# Fitting a nanobody to 6542_t:CDS:1

The surface this nanobody covers is made mostly of loops, with a short stretch of helix alongside. It mixes acidic and basic side chains with aromatic rings and exposed backbone. It belongs to 6542_t:CDS:1, a eukaryotic protein, and the sequence used here may be just one of its domains.

The target sequence: MSLYFRVKNRRTTIFVTSNPQDEIYSIHKVLSSIISKDPKHIRLYNGDNLLDAGQTVESAGLTDEMVLGMTTFDEETDKWEELQIDKPEPADYEVSSYDEDNYGKGKAKA

The starting nanobody: QVQLVESGGGLVQPGRSLRLSCAASGYNIKHSDVAWYRQAPGKQRELVASIINFGPLLYADSVKGRFTISRDNGKNTVYLQMNSLKPEDTAVYYCNVGGNAYWGQGTQVTVSS

Predicted complex (target, then binder):
């Protein structure tokens, strides 16, 4: 049983698949090969929550078609890229009822 | 059935040392963030030290130079070496693994004359 995730970094979206029992670190390794970064220089987020690479996909509560945030370590500044974790748009801003809930069937790669 | 078992707490005099251990079972800490938190009576739980997996060691300002966090992935165990203990270090110390996923029951550290 495979789960599909959309991994977002700024304007980039990368589609990955995993099994519920896979370590989240396995997603780091897939992303590493795609973006040419060391797996240890990748961080993944579910919303504001930094995902621990040692958890399984299932134990971290990840579900099919979830959107994950990604940041990377910037070797030029010797700092981690900042996620918008302290200022995501809270639901109490002018957000209407979530009628925009990912119409595109995010698990399809085409 | 993830279990974190802390040990090594106790009553000690100021200036002495203690070493806390946190043995994990049912969870492999190898790729995980690990941390120690503490909570003093009437206070909020605060971060003491952490090893960010693939990142830096972090320490609260109040413990820098006195406490050292370490891990032994082969023993699936996290440690906190606490030197030069002060009365203000008195608290229940909690082991944390997997970000916010798993917590130990806590071990009491009391620093008193």
């Amino acid at each position: 049983m495979s789960l599909y995730f959309r991994v977002k970094n700024r304007r980039t979206t990368i589609f990955v698949t995993s099994n519920p029992q896979d370590e989240i670190y396995s997603i780091h390794k897939v992303l590493s090969s795609i973006i040419s970064k060391d797996p240890k220089h990748i961080r993944l987020y579910n919303g504001d929550n930094l995902l621990d690479a040692g958890q399984t996909v299932e134990s971290a509560g990840l579900t099919d078609e979830m959107v994950l945030g990604m940041t990377t370590f910037d070797e030029e500044t010797d700092k981690w890229e900042e996620l918008q974790i302290d200022k995501p748009e809270p639901a109490d801003y002018e957000v209407s009822s979530y009628d925009e809930d990912n119409y595109g069937k995010g698990k399809a790669k085409a | 059935q993830v279990q974190l078992v802390e040990s090594g707490g106790g009553l000690v005099q100021p200036g002495r040392s203690l070493r806390l251990s946190c043995a994990a079972s049912g969870y492999n800490i190898k790729h995980s963030d690990v941390a120690w938190y503490r909570q003093a009576p009437g206070k909020q739980r605060e971060l003491v030290a952490s090893i960010i997996n693939f990142g830096p060691l972090l320490y609260a300002d109040s413990v820098k130079g006195r406490f050292t966090i370490s891990r032994d992935n082969g023993k699936n165990t996290v440690y906190l070496q606490m030197n030069s203990l002060k009365p203000e270090d008195t608290a229940v110390y909690y082991c944390n693994v997997g970000g916010n996923a798993y917590w130990g029951q806590g071990t009491q550290v009391t620093v008193s004359s």

Every structure here is predicted, and every verdict on binding is computed from the modelled interface rather than measured. Residues are numbered sequentially along each chain, not by an antibody scheme, and the nanobody's binding loops are called CDR1, CDR2 and CDR3. At each step, a script makes one or more swaps in the parent sequence, meaning the best design so far. The starting nanobody has no reliably predicted position on the target.

Step 1. The S32E and A101G form of the binder is predicted to grip the target less tightly than the start. One swap puts a longer, acidic side chain in CDR1, and the other removes a methyl group from CDR3. Neither design can be placed on the target with confidence, so contacts cannot explain the difference. The start remains the parent sequence.

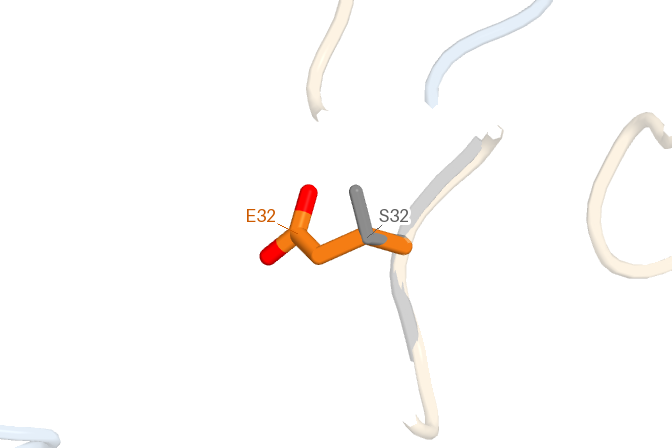
S32E, with the old binder laid onto the new pose, the old side chain gray and the new one orange; target residues, blue in close-ups, are too distant to be drawn. Here and below, any dashes link polar atoms that lie close in one sampled model; the discussion ignores those that don't recur across predictions.

Step 2. Versus the parent sequence, the I52K variant is predicted to be the stronger binder. The nanobody now takes up a defined position, yet its new Lys52, in CDR2, makes no consistent contact with the target. Trading a greasy, branched side chain for a flexible, charged one may suit the loop or its surroundings, but no direct contact accounts for the gain. I52K is carried forward.

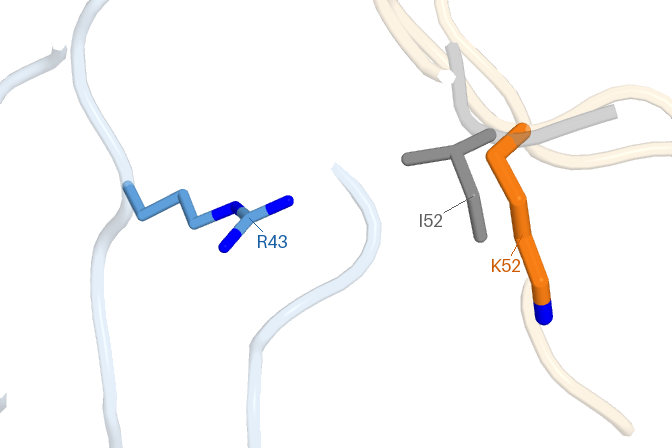
I52K, shown with the target's Arg43.

Step 3. Under H31Y, predicted binding to the target is worse. In the parent, His31 of CDR1 hydrogen-bonds to the target's Glu23 and rests against its Tyr25 and Ala53, while the binder's backbone here bonds to that of target Gly54. With tyrosine, the binder's placement becomes uncertain. The larger ring probably cannot put a hydrogen-bond donor where histidine does, and the swap is dropped.

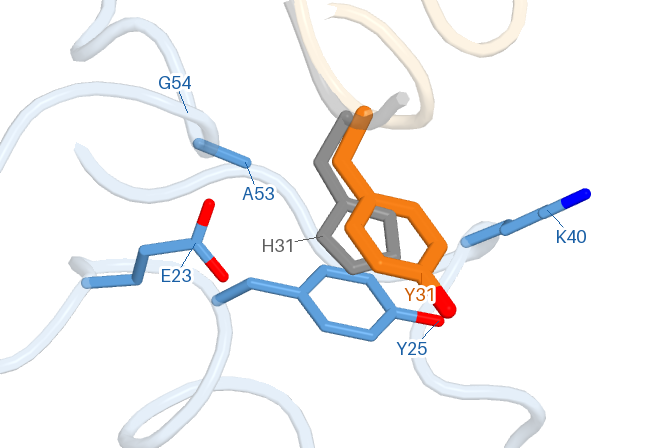
H31Y laid onto the parent's pose, with target Glu23, Tyr25, Lys40, Ala53 and Gly54.

Step 4. The form carrying H31D, G98N and Y102N is expected to hold the target less tightly. In the parent's CDR3, Gly98 only grazes target Asp52 and Gln55, and Tyr102 brushes target Ser59. The variant has no dependable pose. An aspartate in place of the binder's His31 would face the target's Glu23, so repulsion is plausible, although the CDR3 swaps may also contribute. None is kept.

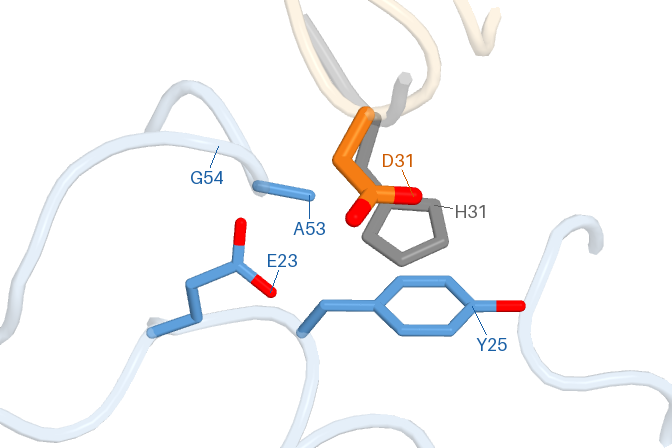
H31D laid onto the parent's pose, with target Glu23, Tyr25, Ala53 and Gly54.

Step 5. Versus the parent sequence, the H31Y and F54V variant is modelled as a far weaker binder. Phe54, in CDR2, lies against the target's Lys40, His41, Phe73 and Trp80, a spread that valine is probably too short to cover. The variant also gives up the binder's His31 and settles nowhere convincingly. Since H31Y alone costs less, losing the phenylalanine seems to add to the damage. The parent stands.

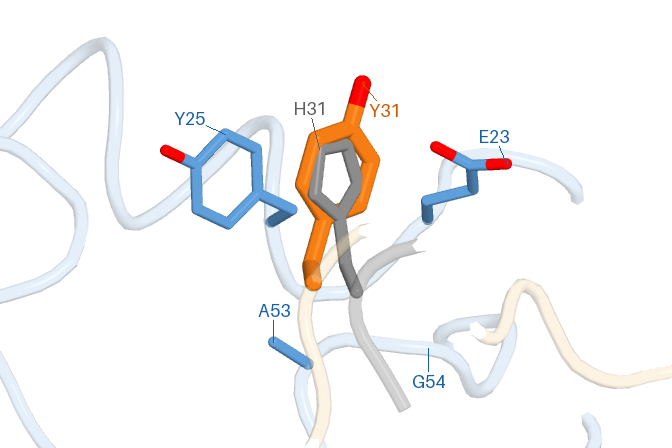
H31Y, shown with target Glu23, Tyr25, Ala53 and Gly54.

Step 6. Under D33R, computed binding is far worse. Asp33 of CDR1 makes a backbone hydrogen bond to the target's Asp52, which leaves their negative charges close together. Arginine could in principle turn that repulsion into attraction, but the binder instead loses its defined position. Its long side chain may not fit where the chains approach so closely. The swap is discarded.

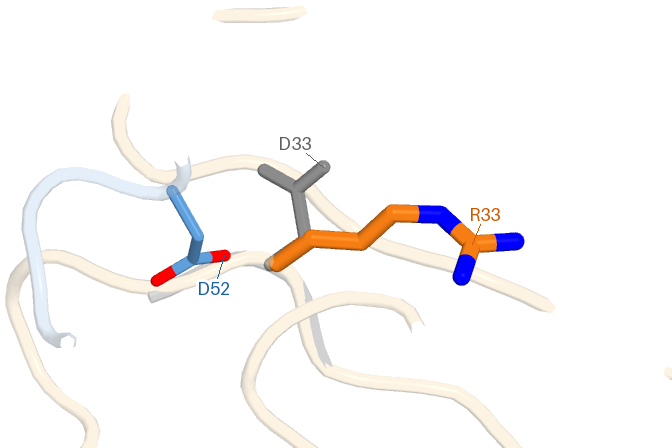
D33R laid onto the parent's pose, with target Asp52.

Step 7. The A101P form is predicted to grip the target about as tightly as the parent. Ala101 of CDR3 lightly touches target Gln55, whereas proline finds no lasting partner, and the pose shifts. The binder's Tyr27 loses hydrogen bonds to target Asp52 and the Gln55 backbone, and leans on Asp52 instead. Its neighbour Asn28 gains packing against target Glu23 and a backbone bond with Gly54. These changes appear to cancel, and the parent is retained.

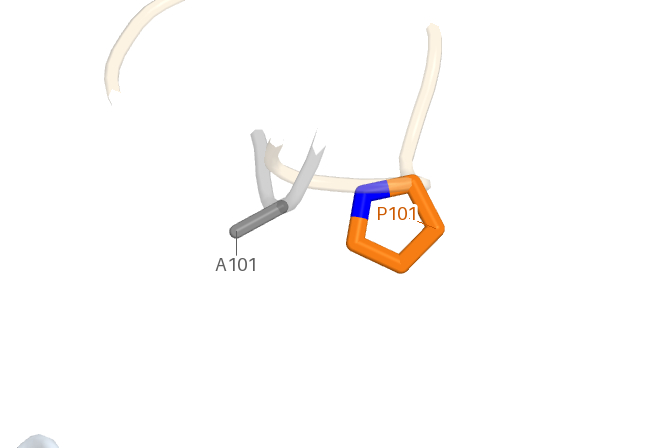
A101P, with the old binder laid onto the new pose and no target residue near enough to draw.

Step 8. Versus the parent sequence, the P56D and A101L variant is expected to be the stronger binder. Leu101 packs against target Gln55, which alanine scarcely reaches. In CDR2, Pro56 has no regular contact, while Asp56 just meets the oppositely charged Lys40 of the target. Elsewhere, the binder's Phe54 leaves target His41 and Phe73 and picks up Ala53, and its His31 loses the backbone bond to target Gly54. Either swap could be behind the gain, and both are carried forward.

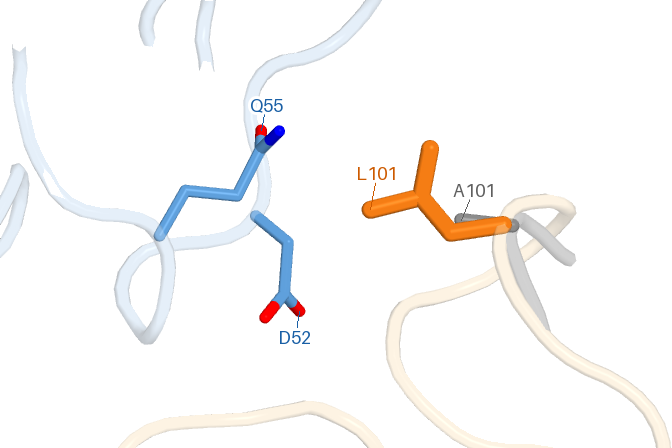
A101L, with the old binder laid onto the new pose, beside target Asp52 and Gln55.

Step 9. Under D33N, modelled binding is worse. Asparagine is close to aspartate in size and keeps the backbone hydrogen bond to target Asp52, while removing the neighbouring like charge. That looks favorable on paper, so the contacts do not explain the loss. The parent keeps Asp33.

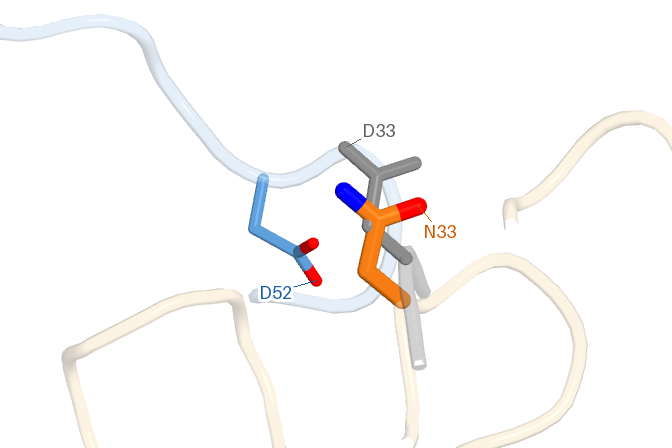
D33N, shown with target Asp52.

Step 10. The form combining D33N, N53S and G98A is predicted to grip the target more tightly. Asn33 retains the backbone bond to target Asp52, and Ala98 packs against that same residue, which glycine only skims. In CDR2, Asn53 rests on target Trp80, whereas the smaller Ser53 lightly meets target Tyr25, Asp52 and Ala53. The binder's His31 now packs against target Glu23 and recovers its backbone bond with Gly54, and binder Asp56 forms a salt bridge with target Lys40. Meanwhile, binder Tyr27 loses its hydrogen bond to target Asp52 and its packing against Gly54 and Gln55. Because D33N alone is unfavorable, the gain presumably needs one or both of its companions. All three join the parent sequence.

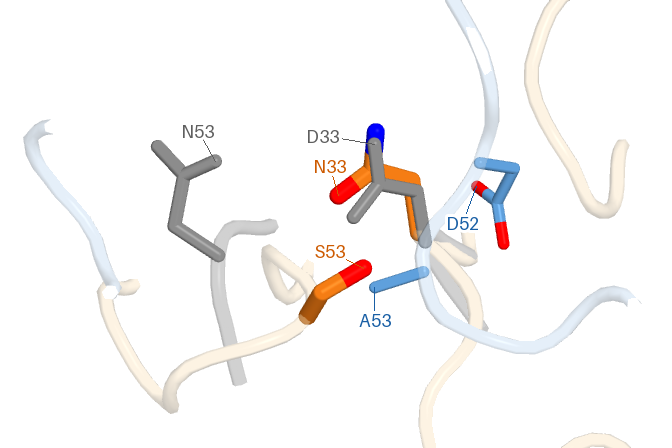
N53S and D33N, with the old binder laid onto the new pose, beside target Asp52 and Ala53.

Step 11. Versus the parent sequence, the H31S variant is computed to be a much weaker binder. The binder's His31 both hydrogen-bonds to target Glu23 and lies against Glu23 and Tyr25. Serine can also donate a hydrogen bond, but it probably lacks the reach, and it has no ring to pack with. No trustworthy pose emerges, and histidine stays.

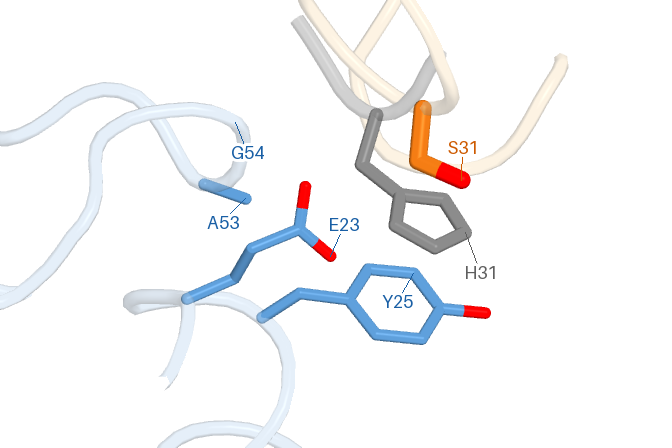
H31S laid onto the parent's pose, with target Glu23, Tyr25, Ala53 and Gly54.

Step 12. Under H31Y, F54L and L101A together, predicted binding is far worse. The parent's Phe54 now nestles among target Tyr25, His28, Pro39, Lys40 and Ala53. The variant replaces that flat ring with a branched chain, removes the histidine that bonds to target Glu23, and shortens the side chain covering target Gln55. It cannot be placed reliably, and no single swap can take the blame. All are dropped.

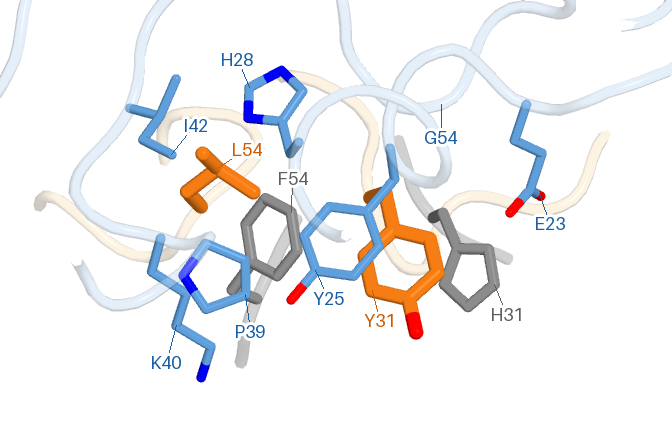
F54L and H31Y, shown with target Glu23, Tyr25, His28, Pro39, Lys40, Ile42 and Gly54.

Step 13. The D56G form is expected to hold the target far less tightly. Glycine removes the salt bridge to target Lys40, and the binder's position becomes unclear. Earlier designs with proline here have a defined pose without that bridge, so a floppier CDR2 may matter alongside the lost charge. The parent keeps Asp56.

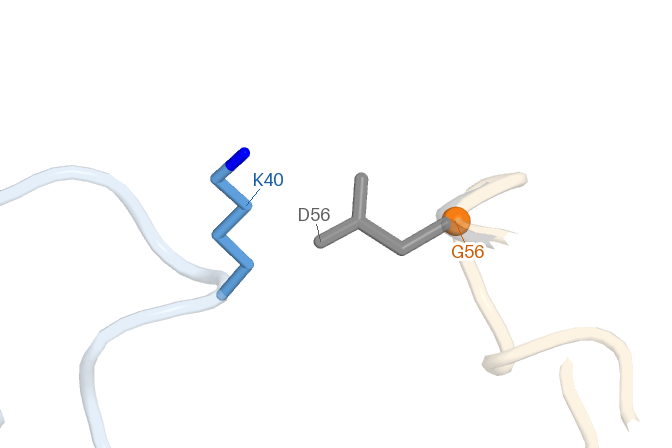
D56G laid onto the parent's pose, with target Lys40.

Step 14. Versus the parent sequence, the Y27H variant is predicted to be the stronger binder. Tyr27 of CDR1 hydrogen-bonds to the backbone of target Gly54 and Gln55, while His27 packs against Gln55 instead. The smaller ring may sit more comfortably beside this target loop, though the contacts do not show why that outweighs the lost bonds. Y27H is carried forward.

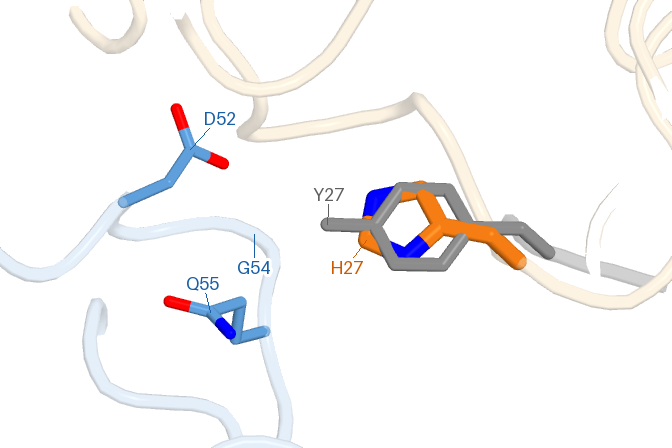
Y27H, shown with target Asp52, Gly54 and Gln55.

Step 15. Under F54I, modelled binding is much worse. The binder's Phe54 lies among the rings of target Tyr25, His28 and Pro39, with Lys40 and Ala53 completing the patch. Isoleucine is also hydrophobic, yet gives no well-defined complex. This suggests that the patch needs the breadth and flatness of an aromatic ring as well as its greasiness. The parent is unchanged.

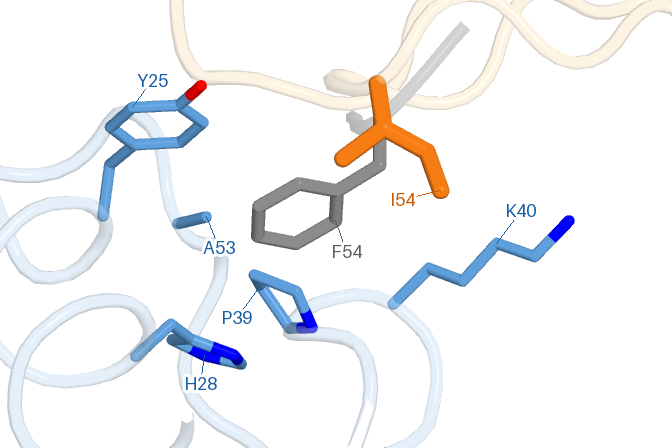
F54I laid onto the parent's pose, with target Tyr25, His28, Pro39, Lys40 and Ala53.

Step 16. The H31R form is computed to grip the target far less tightly. Arg31 keeps the backbone bond with target Gly54 and lies against Tyr25 and Ala53. Despite its positive charge, it loses histidine's hydrogen bond and packing with target Glu23, and the salt bridge from binder Asp56 to target Lys40 also disappears. Together with the other swaps here, this suggests that histidine's particular size and geometry matter more than charge. Arginine is not kept.

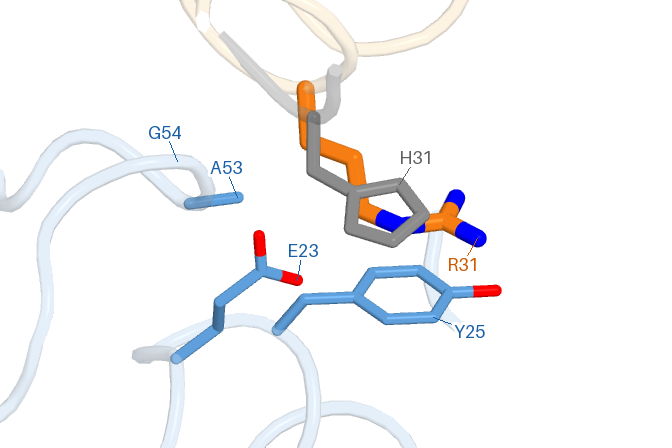
H31R, shown with target Glu23, Tyr25, Ala53 and Gly54.

Step 17. Versus the parent sequence, the S32K variant is expected to be a far weaker binder. Ser32 of CDR1 hydrogen-bonds to target Asp52, and with lysine there the binder has no clear placement. As with arginine at the next position, a long, positive side chain may simply lack room beside this aspartate. Serine stays.

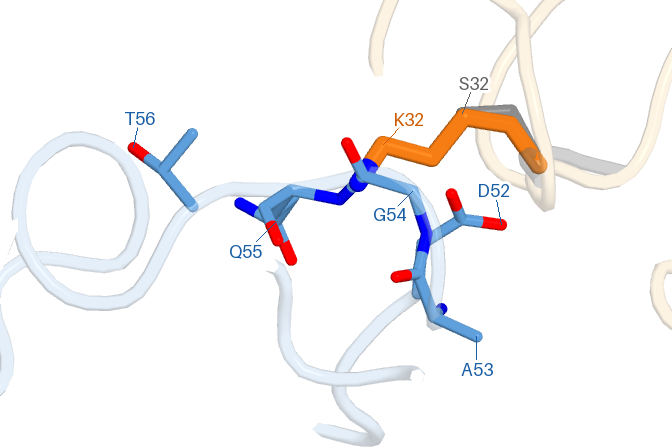
S32K laid onto the parent's pose, with target Asp52, Ala53, Gly54, Gln55 and Thr56.

Step 18. Under F54Y, predicted binding is far worse. Tyrosine adds only a hydroxyl to the ring that sits among target Tyr25, His28, Pro39, Lys40 and Ala53, yet the pose is no longer reliable. The hydroxyl may crowd the patch or be buried without a partner. The parent keeps Phe54.

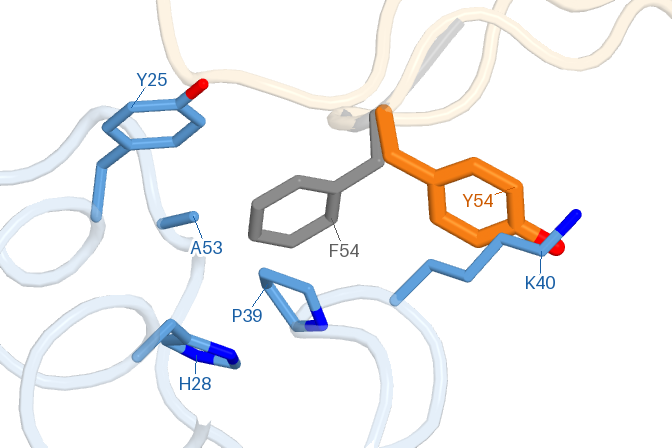
F54Y laid onto the parent's pose, with target Tyr25, His28, Pro39, Lys40 and Ala53.

The best design overall comes from step 14 and carries Y27H, D33N, I52K, N53S, P56D, G98A and A101L. It is predicted to bind far better than the start, with a confidently modelled interface.

The final nanobody: QVQLVESGGGLVQPGRSLRLSCAASGHNIKHSNVAWYRQAPGKQRELVASIKSFGDLLYADSVKGRFTISRDNGKNTVYLQMNSLKPEDTAVYYCNVAGNLYWGQGTQVTVSS

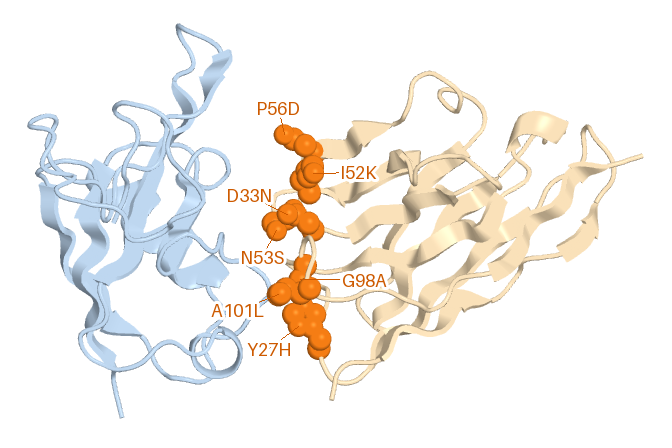
The whole final complex, with the target pale blue, the binder pale orange and the side chains that differ from the start as orange spheres.

The predictions favor a binder anchored by His31 and Phe54. Histidine bonds to the target's Glu23 and rests on Tyr25, with its backbone paired to Gly54, while an unadorned phenyl ring fills the patch around target Tyr25, His28 and Pro39. Next to that patch, the models favor an aspartate at binder position 56 to pair with target Lys40.

Around the target's Asp52, the favored binder side chains are compact and neutral: Ser32 for a hydrogen bond, Ala98 for packing, and Asn33, which comes out ahead only in the company of Ser53 and Ala98. The binder's His27 and Leu101 cover target Gln55, and its Lys52 helps without any steady contact.

The predictions argue against long, positive side chains beside the target's Asp52 or Glu23, against glycine at binder position 56, and against replacing either anchor, even with a close chemical relative. On this surface, an opposite charge appears to help only when the side chain also fits.